# Designing a minibinder for a Hyphomonas host attachment family protein

How does a small protein grip a surface where acidic and basic side chains crowd around a few hydrophobic ones? This mostly helical site on a host attachment family protein from Hyphomonas sp. poses that problem, since burying a charge costs hydration unless a partner compensates. All structures and effects on binding here are computed, and however plausible, remain predictions.

Target sequence: MKLKTGTWVLVADGGRGIIFENEGTAAAPKLKIVRDYDEPHARNSDLGEDKPPRAFSPADGRRASLEGTDLHQVAEDRFINRIAHDLSEAAARNAFRELVVAASPNALGTFRKAARAELSDRVVIWLDKDLTKHPVAGITAAVIKALEDSTSG

Starting binder, 94 residues: DKEIEKVIKEIEKFLPKALDLLADIIKDNKEYFPGDKEKIREEVENDFNLLAKAAEKFFKRLGEENPSISEEEIKSLYDTFMKGLTDEMERLLN

Every mutation is in the binder, and each mutant is built from and compared with the running best, initially the starting design.

## Tyrosine 32 to glutamate, arginine 61 to glutamate

Q: What does adding an acid to each of the first two helices do?

A: Predicted affinity decreases, and the mutant cannot be placed reliably. Tyr32 originally lies against target Pro52 and Arg82 and hydrogen-bonds to Asp86, while Arg61 pairs with target Asp70. Both glutamates would face acids, suggesting repulsion.

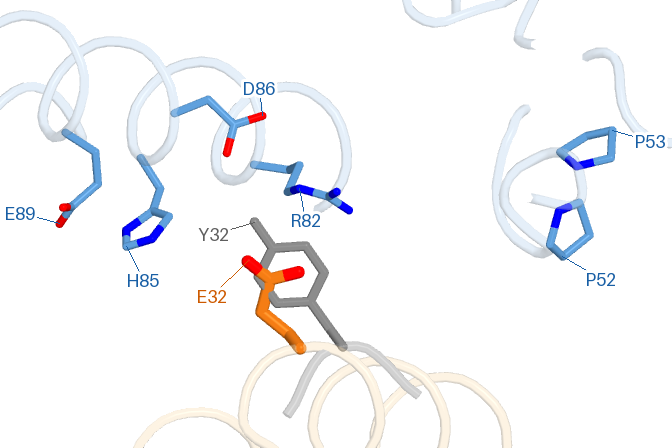
Tyrosine 32 to glutamate near target Arg82 and Asp86, with the old side chain gray, the new orange and target residues blue. These views use one predicted model apiece and draw its polar contacts as dashes; the discussion ignores those that don't recur across predictions.

## Lysine 17 to glutamine, glutamate 31 to lysine

Q: How does redistributing charge along helix 1 fare?

A: The predicted effect is negative. Lys17 hydrogen-bonds to the target's Ser65 backbone and touches Thr69, whereas Gln17 only grazes target Leu71. That loss may explain it, since position 31 has no lasting contact either way.

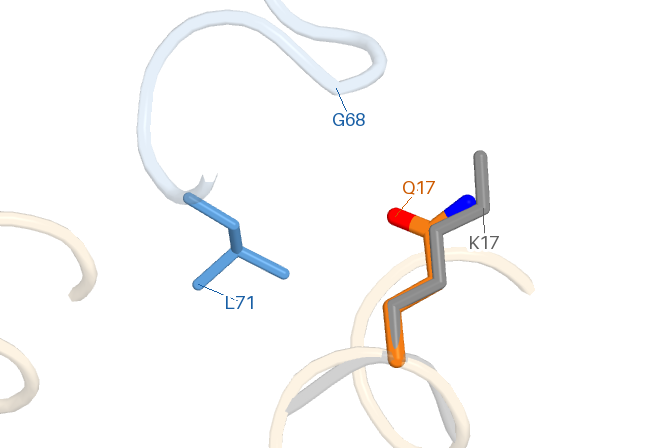
Lysine 17 to glutamine near target Gly68 and Leu71.

## Leucine 50 to isoleucine, leucine 51 to isoleucine

Q: Does side-chain shape matter in helix 2?

A: Predicted affinity decreases sharply, leaving the binding mode uncertain. Leu50 rests against target Asp77 and Arg78, and Leu51 brushes target Leu71 and Val74. Isoleucine branches nearer the backbone, which may spoil the fit or the helix.

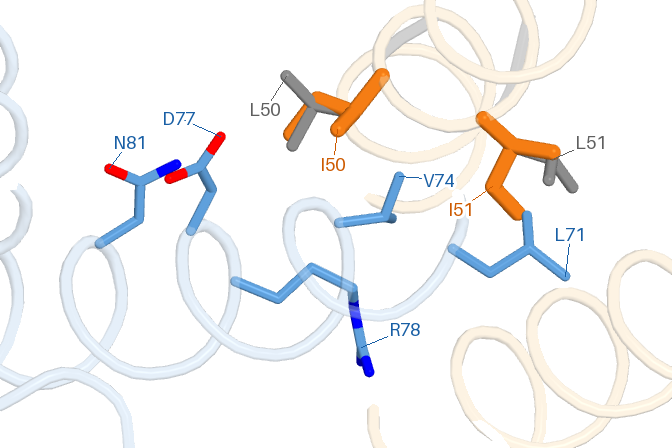
Both leucine to isoleucine mutations, at 50 and 51, overlaid near target Val74, Asp77 and Arg78.

## Isoleucine 25 to threonine, tyrosine 32 to leucine, phenylalanine 58 to tyrosine

Q: What follows from moving hydroxyl groups around the interface?

A: The mutant is expected to reduce affinity greatly, and its placement is unreliable. Threonine offers less nonpolar surface than Ile25 presents to target Arg78, and leucine cannot keep Tyr32's hydrogen bond to target Asp86. Phe58 only skims target Asp70. No single cause is isolated.

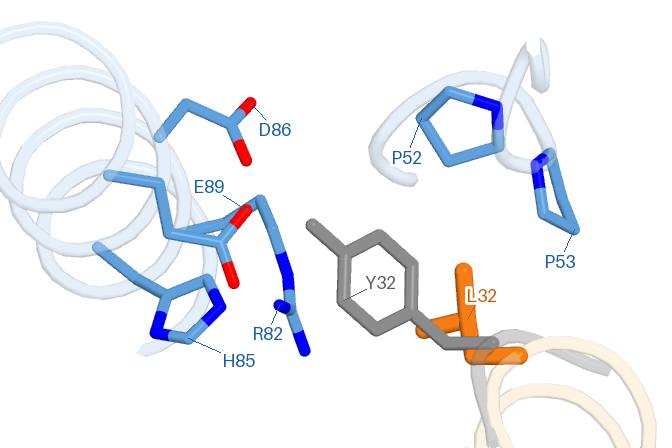
Tyrosine 32 to leucine, overlaid near target Pro52, Arg82 and Asp86.

## Glutamate 5 to alanine, tyrosine 32 to arginine, glutamate 43 to phenylalanine

Q: How does a less acidic binder fare?

A: Predicted affinity increases, and this mutant becomes the running best. The binder shifts, and Phe43 meets target His85, where glutamate had no steady partner. Arg32 lies against target Arg82 despite their like charges, while position 5 stays uninvolved. The new aromatic contact plausibly helps, but the mutations share the credit.

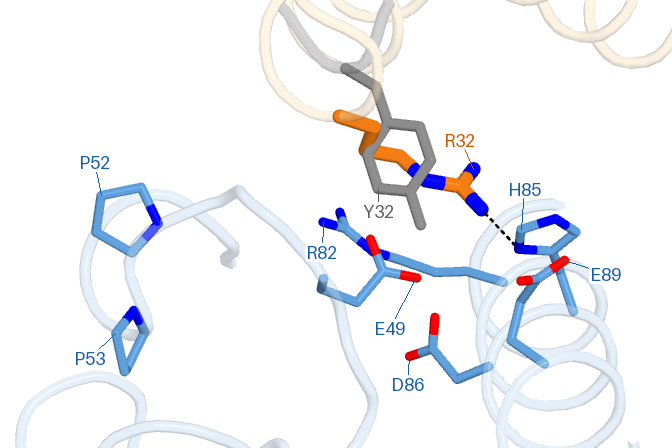
Tyrosine 32 to arginine near target Arg82, His85 and Asp86.

## Glutamate 10 to leucine, aspartate 20 to asparagine

Q: What happens when two helix 1 acids become neutral?

A: Predicted affinity is essentially unchanged, so the running best stands. Neither acid engages the target steadily. In a shifted pose Leu10 reaches target Arg63 and Asn20 remains free, so an added contact need not bring a net gain.

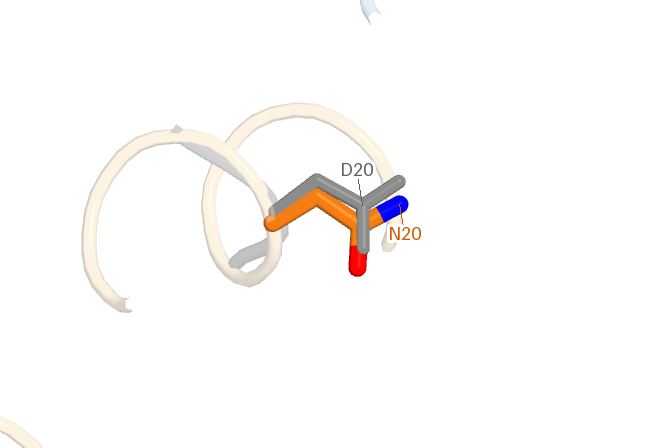
Aspartate 20 to asparagine, with no target residue close enough to draw.

## Alanine 18 to methionine, leucine 50 to phenylalanine, lysine 57 to aspartate

Q: What do extra bulk and a charge reversal bring?

A: The predicted effect is strongly negative, with no dependable placement. Leu50 already fits against target Val74, Asp77 and Arg78, so a ring may crowd them. Methionine needs more room than Ala18 beside target Leu71, and Asp57 could repel target Asp70, which lysine skims.

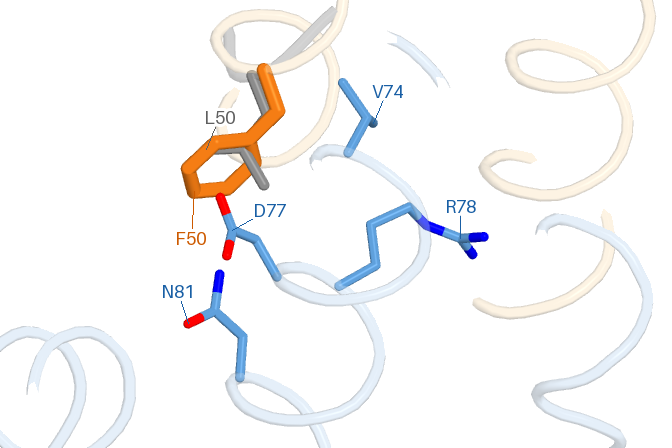
Leucine 50 to phenylalanine, overlaid near target Val74, Asp77 and Arg78.

## Phenylalanine 14 to tyrosine, aspartate 28 to glutamine

Q: How do a new hydroxyl and amide affect helix 1?

A: The predicted effect is neutral. As the pose shifts, Tyr14 keeps phenylalanine's contact with target Leu71 and adds Glu67. Gln28 trades a salt bridge to target Arg78 for hydrogen bonds to that residue and target Glu39, perhaps an even exchange.

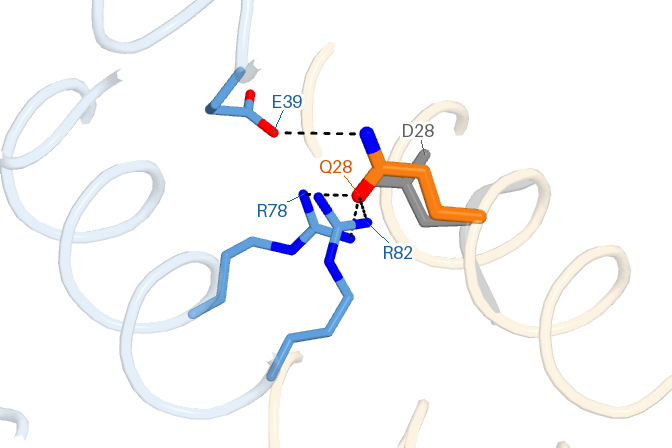
Aspartate 28 to glutamine near target Glu39, Arg78 and Arg82.

## Phenylalanine 43 to isoleucine, leucine 50 to isoleucine

Q: What do two isoleucines do to helix 2?

A: Predicted affinity decreases steeply, and the docking becomes uncertain. The mutant removes the ring beside target His85 and reshapes the side chain against target Val74, Asp77 and Arg78. Ile50 recurs from an earlier large loss, making it a suspect.

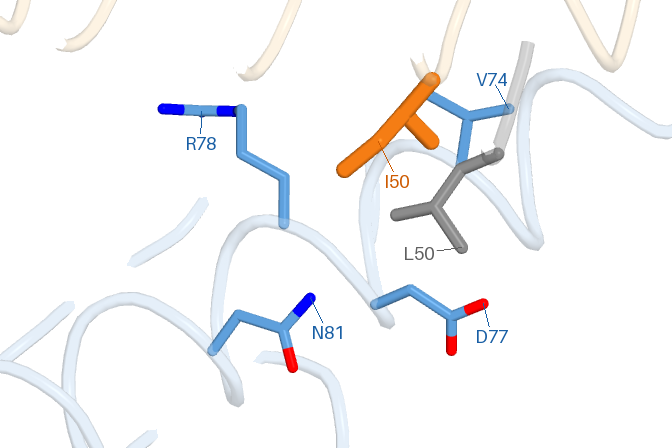
Leucine 50 to isoleucine near target Val74, Asp77 and Arg78.

## Lysine 17 to valine, alanine 54 to serine

Q: What comes of short side chains at these helix 1 and helix 2 positions?

A: This pair is expected to reduce affinity. Lys17 now only brushes target Ser65, Leu66 and Leu71, and valine sits more firmly against Leu71. Ser54 touches target Asp70 as alanine does. These contacts do not explain the decrease.

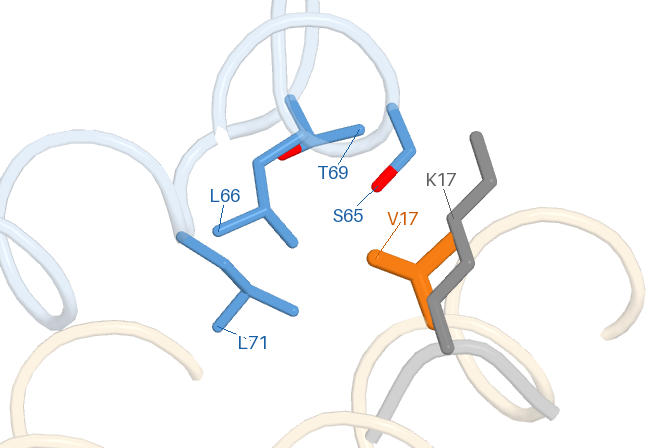
Lysine 17 to valine near target Ser65, Leu66 and Leu71.

## Phenylalanine 43 to tyrosine, aspartate 47 to asparagine

Q: How do two conservative helix 2 mutations fare?

A: The predicted effect is strongly negative, and no trustworthy pose emerges. Asp47 lies against target Arg78 in a salt bridge that neutral asparagine cannot form. That is a plausible cause, though adding a hydroxyl to the ring beside target His85 could also matter.

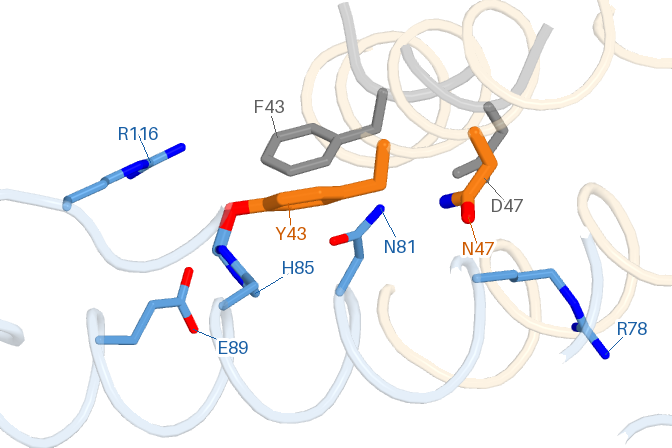
Phenylalanine 43 to tyrosine and aspartate 47 to asparagine near target Arg78 and His85.

## Alanine 18 to valine, alanine 54 to isoleucine

Q: What happens when an alanine in each helix grows?

A: Predicted affinity decreases greatly. Val18, like alanine, only grazes target Leu71, while Ile54 adds target Val74 to its Asp70 contact. The binder shifts: Lys17 gains target Leu71 and Lys57 pairs with target Asp70, but Leu21 loses Leu71. Bulk at 54 may force a poorer fit.

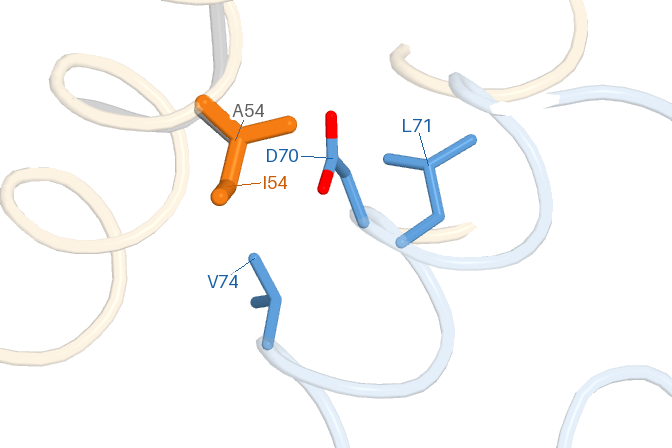
Alanine 54 to isoleucine near target Asp70, Leu71 and Val74.

## Glutamate 10 to arginine, isoleucine 25 to phenylalanine

Q: What do a charge reversal and a ring do to helix 1?

A: The mutant is expected to enhance affinity and becomes the running best. Position 10, previously unengaged, forms a salt bridge with target Glu67 despite nearby Arg63. Phe25 extends isoleucine's contact with target Arg78 to Val74 and adds a backbone hydrogen bond to Arg78. In the shifted pose, Leu21 reaches target His41, and Asp28 nestles against target Arg78 and pairs with Arg82. Either mutation may contribute.

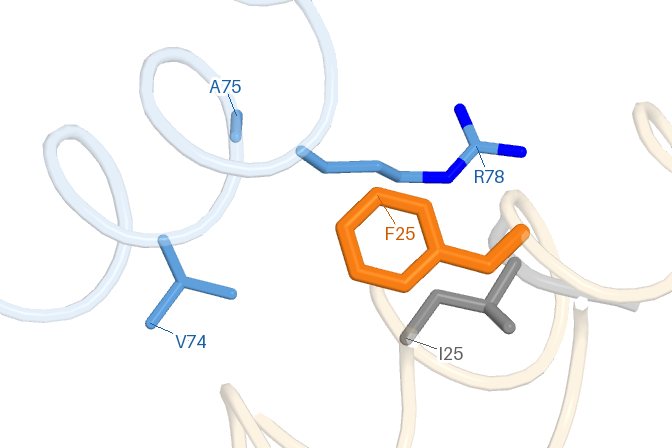
Isoleucine 25 to phenylalanine near target Val74, Ala75 and Arg78.

## Lysine 17 to glutamate, aspartate 28 to serine, asparagine 29 to aspartate

Q: Does rearranging helix 1's charges matter?

A: Predicted affinity holds steady. Ser28 gives up salt bridges to target Arg78 and Arg82 but hydrogen-bonds to Arg78, while position 29 turns its Arg78 hydrogen bond into a salt bridge, possibly compensating. Position 17 still skims target Leu71, and Phe25 gains target Ala75.

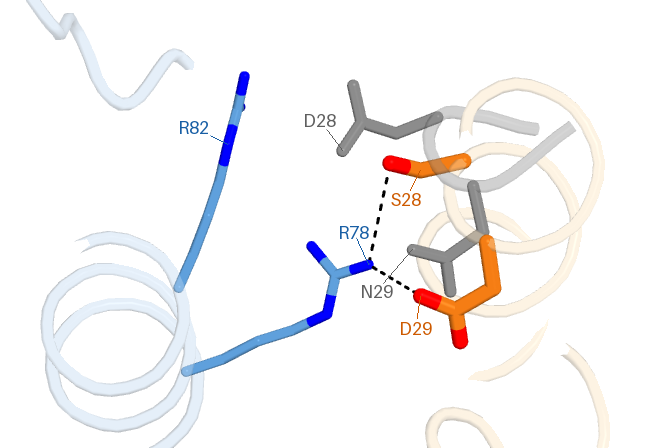
Aspartate 28 to serine and asparagine 29 to aspartate near target Arg78 and Arg82.

## Alanine 18 to glycine, phenylalanine 25 to methionine, leucine 50 to alanine

Q: How does trimming side chains in both helices fare?

A: Predicted affinity decreases sharply. Met25 touches target Arg78 but loses Val74 and the backbone hydrogen bond, and Ala50 abandons target Asp77 and Arg78. Binder Phe14, Asp28 and Asn29 also lose contacts, suggesting a looser interface. Gly18 still grazes target Leu71 but may weaken its helix.

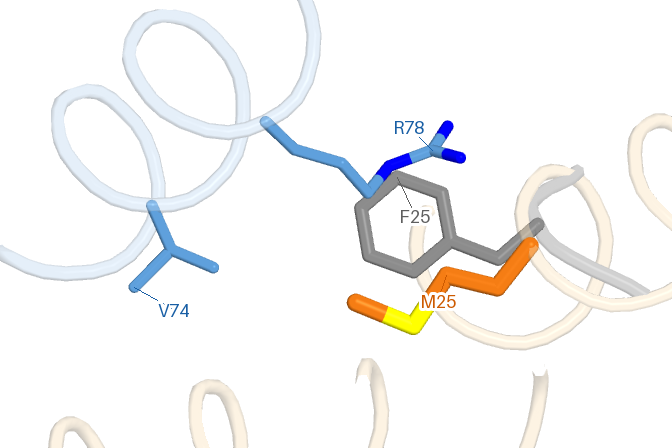
Phenylalanine 25 to methionine near target Val74 and Arg78.

## Asparagine 29 to serine, glutamate 31 to lysine

Q: What do these nearby polar mutations in helix 1 change?

A: The predicted effect is negligible. Ser29 loses asparagine's hydrogen bond to target Arg78, position 31 remains unengaged, and Arg61 gains contact with target Leu66. That hydrogen bond seems dispensable here.

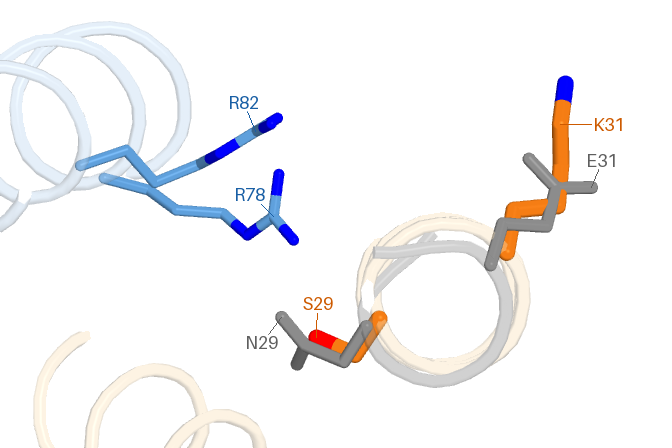
Asparagine 29 to serine and glutamate 31 to lysine, with target Arg78 and Arg82.

## Arginine 10 to serine, alanine 18 to glycine, arginine 32 to tyrosine

Q: What follows when helix 1 exchanges two arginines and loses a methyl group?

A: These mutations are expected to reduce affinity greatly. Ser10 loses the salt bridge to target Glu67. Arg32 by now pairs with target Asp86, and tyrosine substitutes a hydrogen bond while still touching Arg82. The pose shifts: Lys17 gains target Glu67, Phe58 loses it, and Leu51 leaves target Val74. Lost charge pairs may be responsible, as may flexible Gly18, still skimming target Leu71.

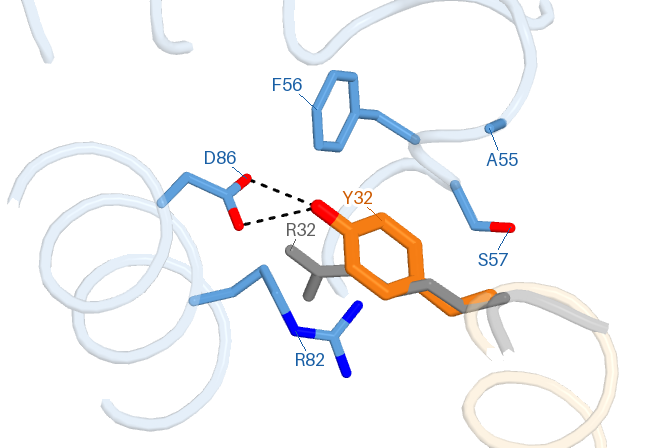
Arginine 32 to tyrosine near target Phe56, Arg82 and Asp86.

## Lysine 9 to alanine, alanine 18 to valine

Q: How do these two aliphatic replacements in helix 1 fare?

A: Predicted affinity increases, giving a new running best. Val18 now settles against target Leu71, which alanine only brushes, and position 9 has no steady contact either way. Leu21 loses target Val74, and Asp28 its salt bridge to target Arg82. Valine also appears in the large loss with Ile54, so any benefit probably depends on its surroundings.

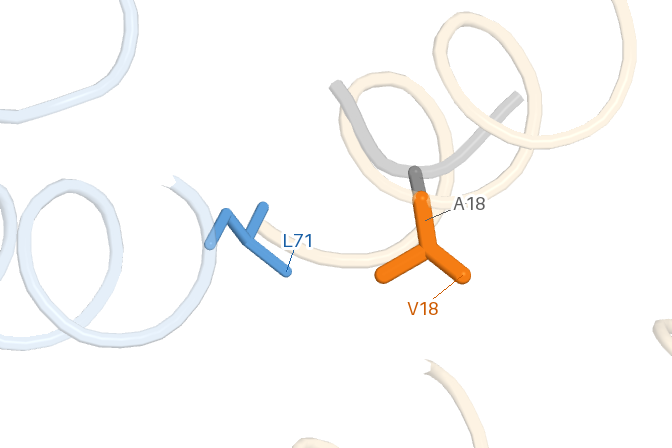
Alanine 18 to valine beside target Leu71.

## What the target wants from a binder

This last mutant is the overall best, with a confidently modelled interface and a large increase in predicted affinity over the start. It carries Ala5, Ala9, Arg10, Val18, Phe25, Arg32 and Phe43.

Final sequence: DKEIAKVIARIEKFLPKVLDLLADFIKDNKERFPGDKEKIREFVENDFNLLAKAAEKFFKRLGEENPSISEEEIKSLYDTFMKGLTDEMERLLN

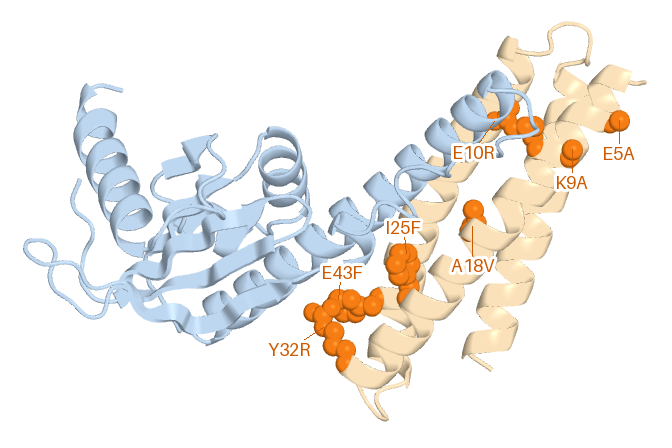
The final complex, with the target pale blue, the binder pale orange and side chains that differ from the start as orange spheres.

The predictions favor a close hydrophobic fit: binder Phe14, Val18 and Leu21 around target Leu71, Phe25 and Leu51 against target Val74, Leu50 along target Asp77 and Arg78, and aromatic Phe43 beside target His85.

Around this core they favor complementary charges. Binder Asp47 and Asp28 pair with target Arg78, although position 28 also accepts neutral hydrogen-bonding residues in the combinations tried. Binder Arg10, Arg32 and Lys39 meet target Glu67, Asp86 and Glu89 respectively, Lys57 and Arg61 meet target Asp70, and binder Glu65 meets target Arg63.

Because mutations always come in groups, the warnings are inferences. The predictions disfavor replacing binder Leu50 or Phe43, neutralizing Asp47, placing glycine at 18 or bulk at 54, shrinking the side chain at 25, and setting acids opposite target Asp70 or Asp86.